Biochemist: The target is a DUF4232 domain-containing protein from Streptomycetaceae, possibly just one domain of it: MGLRAAAVYVTNCGTSPRKVSGYPLTHVLDEDLNRVEVTVHQGSSITTGIDDPAPTTVELAPGQRATATLVWRNTVTDATVVATTGAFVEITPAKGAPPQLTPMMVDLGNTGKLDVTAWRRSAD

The starting binder is a nanobody: EVQLVESGGGLVQAGGSLRLSCAASGSIGSIKAMGWYRQAPGKQRVVVASILDDGKTAYSNSVKGRFTISRDNAKNTVYLQMNSLKPEDTAVYYCWLYGMSPTNYWGQGTQVTVSS

Here is the predicted structure of the unmutated complex.
Amino acid sequence: MGLRAAAVYVTNCGTSPRKVSGYPLTHVLDEDLNRVEVTVHQGSSITTGIDDPAPTTVELAPGQRATATLVWRNTVTDATVVATTGAFVEITPAKGAPPQLTPMMVDLGNTGKLDVTAWRRSAD
Amino acid sequence: EVQLVESGGGLVQAGGSLRLSCAASGSIGSIKAMGWYRQAPGKQRVVVASILDDGKTAYSNSVKGRFTISRDNAKNTVYLQMNSLKPEDTAVYYCWLYGMSPTNYWGQGTQVTVSS
């Protein structure tokens, strides 16, 4: 019933090793670039079919990527709550780092919830 | 590597206009999105405008109707035409690019100062 998942990435485009750890700081923006009201949960309890590792520190050599998975449901469970749809996901890889804006449709229905998994090393 | 170079910032009186440019160079590949963020003194960096590879634009509510983003595909350059400038538009404006290898690039920023 309305289960959605999508990957997000961060790439070390620099010349020295960098680290990311824990969970991505995540915001959803609508087509007017306003933040959508959504509760972001760390870790996914929605399904056992995705890679949901314990948070750790991921070291990225130049050119390497980390990935995390966003998981949500597109369901309408309360007829009095307006459905919401995001057009972008804004990811901050680490505190103080510049945000990354990714065009992505996030059709939350009226659940107001989004799960995010911890960073893990992505294949090159 | 990709380099983003902003230009066009400066000092302008309220009601005036500025045109920012951001040229992308290097091993760019396909550009999925380009845009502008700004950071006012003491504030966090926030998105101002974006343009997708299909030409679709988006604007924050604070700049709608006053700012226009456009793109020159031949030059890999994005522009921000800023009209009817207000003192609250004073900020460092950062060019931003999202590439095909889901990688984001940032410019060094250009200062825009709007005096009353």

Where does it sit?

Structural biologist: Against target strands carrying Y9, T11, F88, E90 and Q100 to P103, and loops carrying C13, D32, L33, P98 and P99. Numbering is sequential along each chain, not by an antibody scheme. All structures and binding outcomes here are computed predictions, not measurements.

Biochemist: The first step is A33Q in the binder's CDR1, where alanine grazes target P103. Does binding become more favourable?

Structural biologist: It is predicted to become less so. No reliable pose emerges, so crowding by the longer glutamine is only a guess.

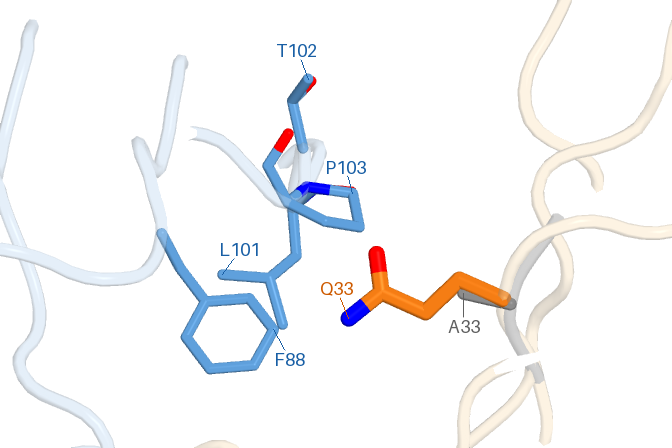
A33Q overlaid on the earlier pose near target F88 and L101 to P103, with the old side chain gray, the new orange and target residues blue. Each close-up shows one of several predicted models, with close polar atoms joined by dashes; the text counts only contacts that most of the models share.

Biochemist: In CDR3, T103 packs against and hydrogen-bonds to target T11. How would you characterise T103S?

Structural biologist: Impaired binding is predicted, with an uncertain pose. Serine keeps the hydroxyl, so threonine's methyl may supply packing or orient that bond.

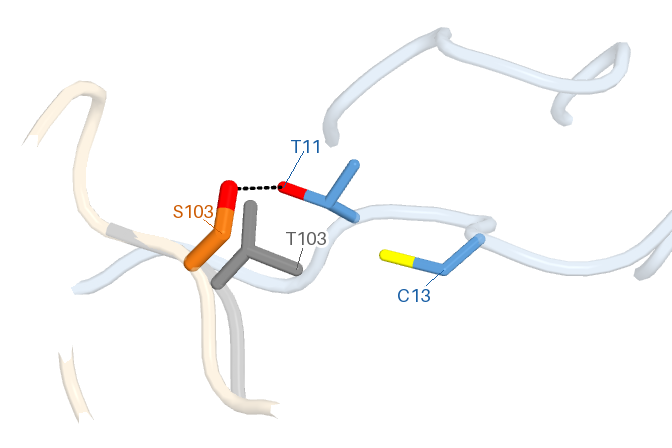
T103S beside target T11 and C13.

Biochemist: Y98 in CDR3 rests on target T102 and P103. Is Y98S stronger or weaker than the running best?

Structural biologist: Neither; predicted binding is equivalent. Serine only brushes target L101, while binder S101 gains a hydrogen bond to target R65, possibly compensating.

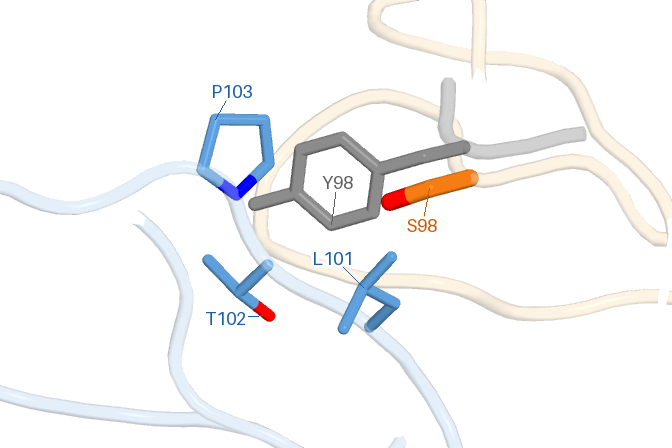
Y98S beside target L101, T102 and P103.

Biochemist: Does replacing that same tyrosine with asparagine, Y98N, raise binding?

Structural biologist: No, modelled binding is flat. Asparagine still reaches target P103. The ring appears dispensable, though the running best keeps it.

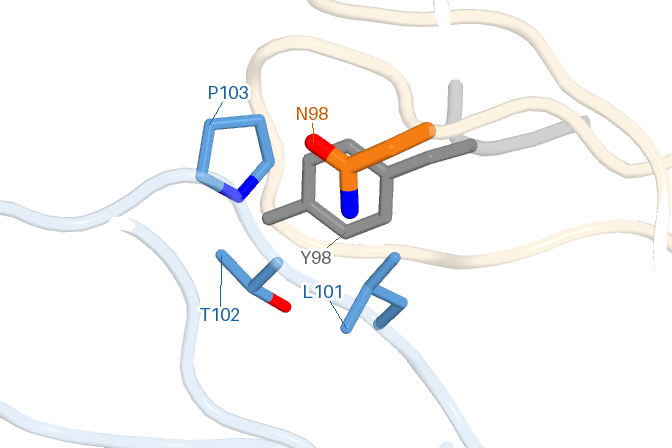
Y98N beside target L101, T102 and P103.

Biochemist: Y105 in CDR3 lies against target C13. Tighter or looser after Y105F?

Structural biologist: Neither, really, in the prediction. Phenylalanine keeps that contact, suggesting the hydroxyl adds little.

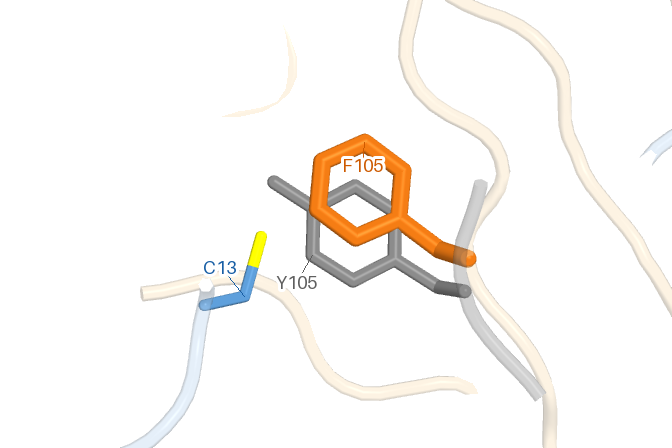
Y105F beside target C13.

Biochemist: Can I order Y105S, taking that ring off target C13, without losing binding?

Structural biologist: No, predicted binding drops sharply, and the binder cannot be placed with confidence. Since phenylalanine is tolerated, the ring's packing probably matters.

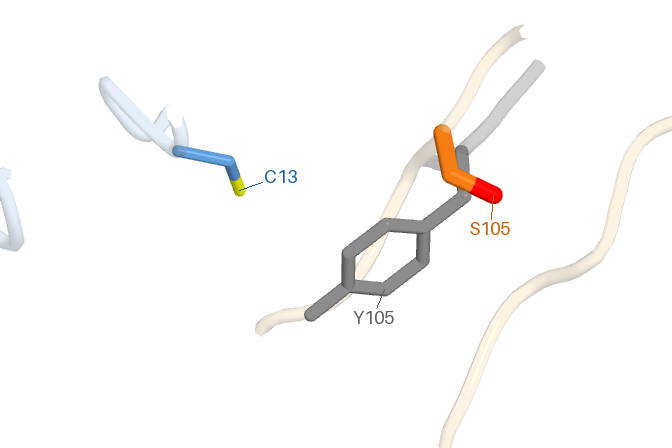
Y105S overlaid on the earlier pose beside target C13.

Biochemist: P102 in CDR3 sits against target Y9. How does P102F affect the favourability of binding?

Structural biologist: It is predicted to be about the same. Phenylalanine also meets target Y9, so extra bulk alone seems to buy nothing.

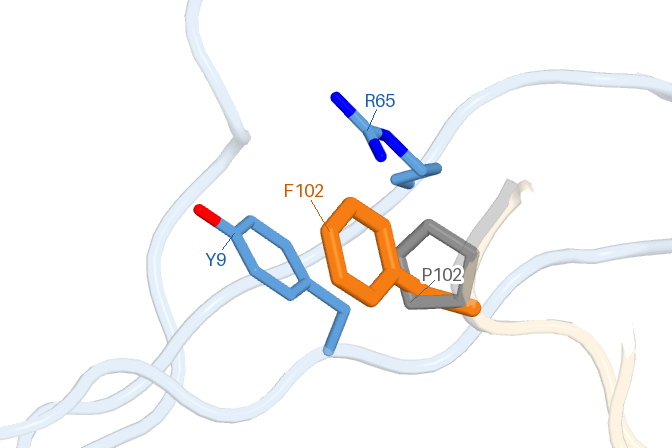
P102F beside target Y9 and R65.

Biochemist: In CDR2, A58 contacts target L33, and Y59 skims target D32 and L33. Characterise A58Y with Y59R.

Structural biologist: Greatly improved predicted binding, and this replaces the starting design as the running best. Y58 spreads across target E31, L33, A87 and F88, while R59 lightly touches target E31, D32 and L33. Tyrosine plausibly covers a largely hydrophobic patch that alanine cannot span, and arginine may suit the acidic loop. This step cannot separate their contributions.

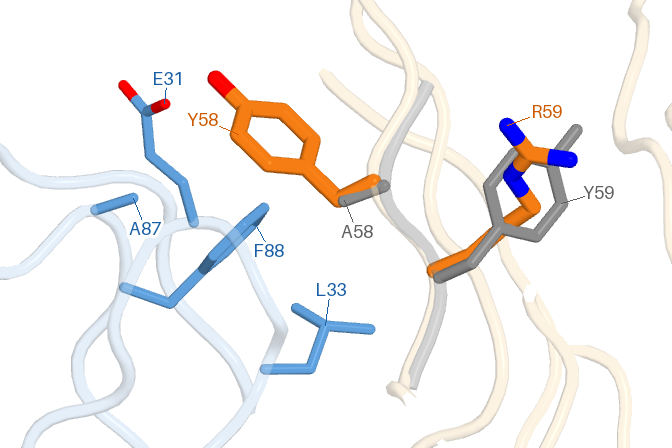
A58Y and Y59R with target E31, L33, A87 and F88.

Biochemist: Given that arginine's light touch on the target loop, is R59D a stronger or weaker binder?

Structural biologist: A weaker one, as modelled. Aspartate holds no lasting contact. Binder R45 gains packing with target P99, but binder S50 leaves target F88, and binder K56 loses its salt bridge to target E31. Repulsion from the acidic loop is a likely cause.

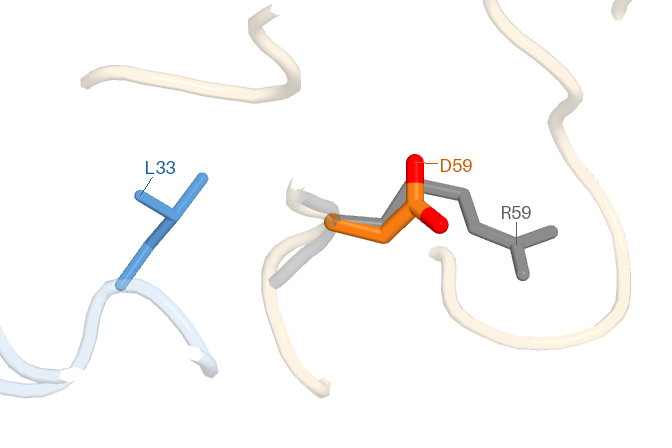
R59D beside target L33.

Biochemist: Does K56L, replacing the CDR2 lysine that pairs with target E31, raise binding?

Structural biologist: No, it lowers predicted binding. Leucine cannot form the salt bridge and finds no stable contact instead, which probably explains the loss.

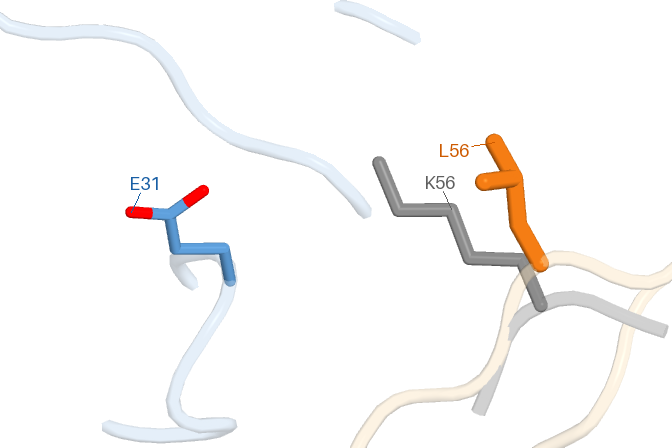
K56L beside target E31.

Biochemist: N104 in CDR3 contacts target Q100 and hydrogen-bonds to the backbone of target L101. Tighter or looser after N104Y?

Structural biologist: Tighter, by prediction, and it joins the running best. Tyrosine keeps both interactions and adds packing against target L101; binder A33 and R45 also settle against target P103 and P99, respectively. That apparently outweighs losing the K56 salt bridge and two hydrogen bonds, from binder T103 to target T11 and binder W106 to the target P99 backbone.

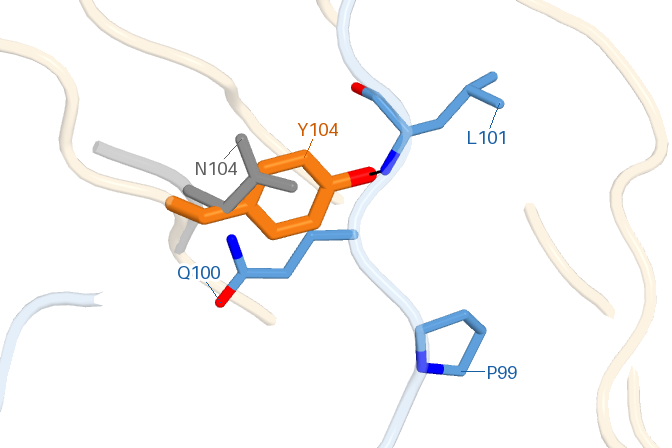
N104Y beside target P99, Q100 and L101.

Biochemist: Binder Y58 now covers target E31, L33 and F88. Can I order Y58H without losing binding?

Structural biologist: Yes, binding is expected to hold steady. Histidine keeps those contacts and hydrogen-bonds to the target E31 backbone. Either ring seems to serve; tyrosine stays.

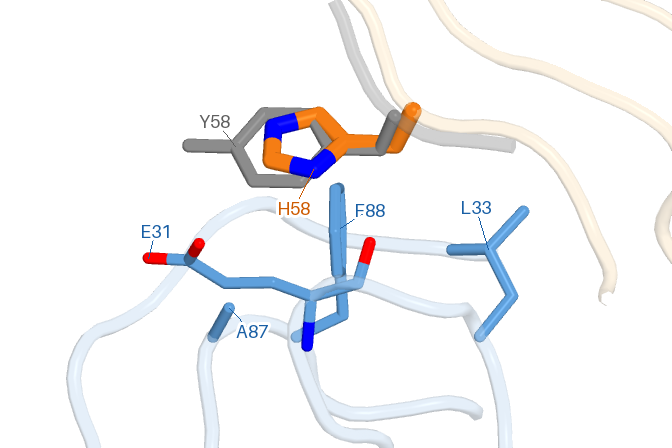
Y58H beside target E31, L33, A87 and F88.

Biochemist: Binder R59 skims target E31 to L33, and binder P102 now meets target Y9 and R65. How does R59M with P102L affect binding?

Structural biologist: Predicted affinity hardly moves, so neither is kept. Methionine brushes target D32 and L33, and leucine retains only target Y9. Binder K56 regains its salt bridge while R45 loses its packing. Positive charge at binder position 59 appears optional.

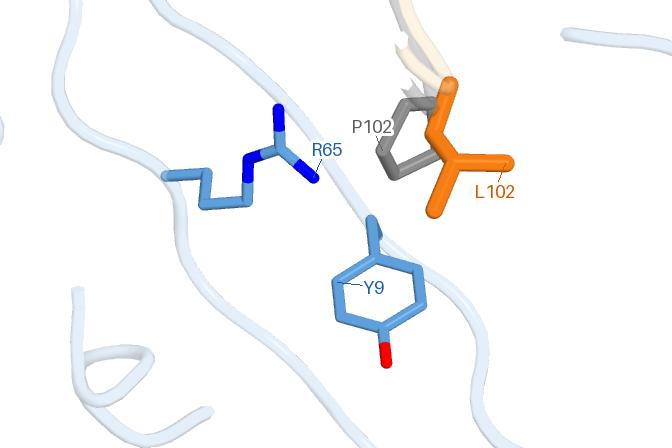
P102L beside target Y9 and R65.

Biochemist: Characterise P102L with Y104T, replacing that same proline and the tyrosine lying on target Q100 and L101.

Structural biologist: Impaired binding is predicted. Leucine again contacts target Y9; threonine keeps target Q100 but loses both packing and the backbone bond at target L101. Binder R45 loses its packing too, although the polar bonds given up with N104Y return. I suspect Y104T, since P102L is tolerated alongside R59M, but neither edit is isolated.

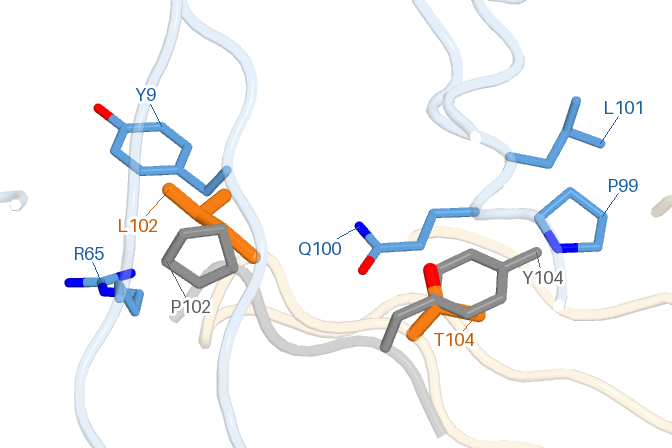
Y104T and P102L with target Y9, R65 and P99 to L101.

Biochemist: What about P102H, again replacing the proline against target Y9 and R65: stronger or weaker?

Structural biologist: Stronger in the prediction, and it becomes the running best. Histidine lies against target Y9, its backbone hydrogen-bonds to target T11, and binder T103 gains contact with target C13. Since phenylalanine brings no gain in the starting design, the benefit may come from reseating the loop rather than simply adding a ring.

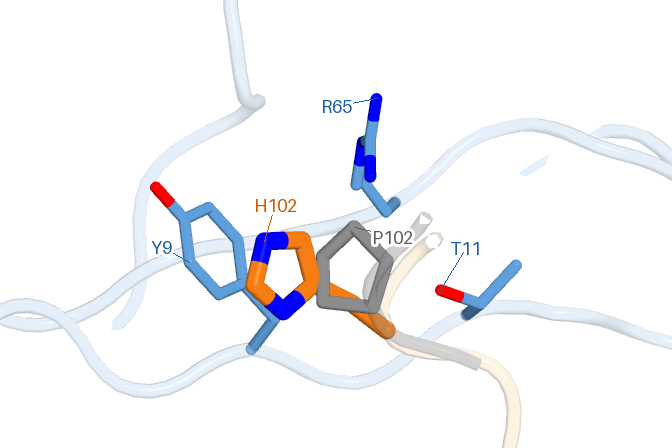
P102H beside target Y9, T11 and R65.

Biochemist: Binder A33 now rests on target P103, and the backbone of S101 in CDR3 hydrogen-bonds to target R65. Does A33Q with S101N raise binding?

Structural biologist: No, computed binding is flat, and neither is kept. Glutamine retains target P103 and bonds to the target L101 backbone, N101's backbone bonds to target T11 instead, and binder Y104 bonds to target T102. Lost packing may cancel these gains: binder Y37 leaves target L101, and binder S50 and L52 leave target F88.

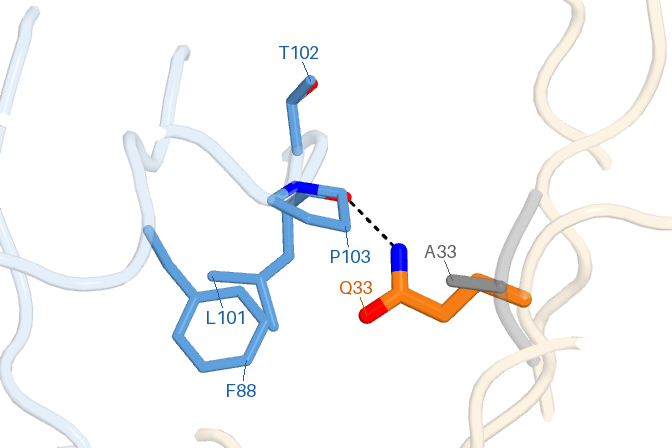
A33Q beside target F88 and L101 to P103.

Biochemist: And A33Q alone, replacing that alanine on target P103: tighter or looser?

Structural biologist: Neither, as modelled, so alanine stays. The same trade of packing for hydrogen bonds appears, with binder S101's backbone reaching target T11, so it does not require S101N. A33Q is predicted to harm the starting design; perhaps the intervening edits anchor the binder enough to accommodate it.

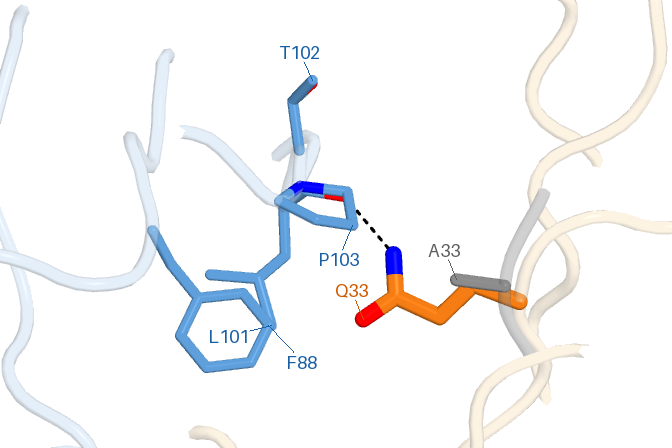
A33Q alone beside target F88 and L101 to P103.

Biochemist: Which design is best overall?

Structural biologist: The one carrying A58Y, Y59R, P102H and N104Y, with a confidently modelled interface and far better predicted binding than the start: EVQLVESGGGLVQAGGSLRLSCAASGSIGSIKAMGWYRQAPGKQRVVVASILDDGKTYRSNSVKGRFTISRDNAKNTVYLQMNSLKPEDTAVYYCWLYGMSHTYYWGQGTQVTVSS

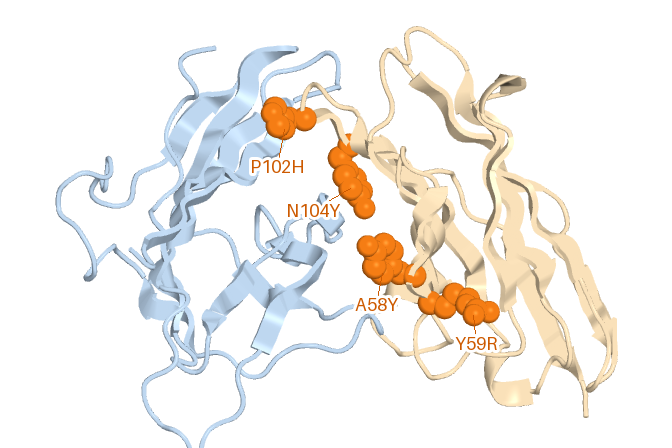
The final complex, with the target pale blue, the binder pale orange and side chains differing from the start as orange spheres.

Biochemist: So what does this target want from a binder?

Structural biologist: In CDR2, the predictions favour a ring at 58, tyrosine or histidine, over target L33 and F88, although that gain arrives together with Y59R. Beside the target's acidic loop, they favour lysine at 56 and accept arginine or methionine at 59.

In CDR3, they favour histidine at 102 against target Y9, threonine at 103 against target T11, tyrosine at 104 across target Q100 and L101, and an aromatic ring at 105 on target C13. Binder position 98 tolerates smaller polar residues. Framework Y37, V47, K64 and W106 also line the interface, but are untested.

The edits to avoid, by these predictions, are aspartate at 59, leucine at 56, serine at 103 and especially at 105, and probably threonine at 104. Glutamine at 33 is neutral at best: extra hydrogen bonds need not help when they cost packing.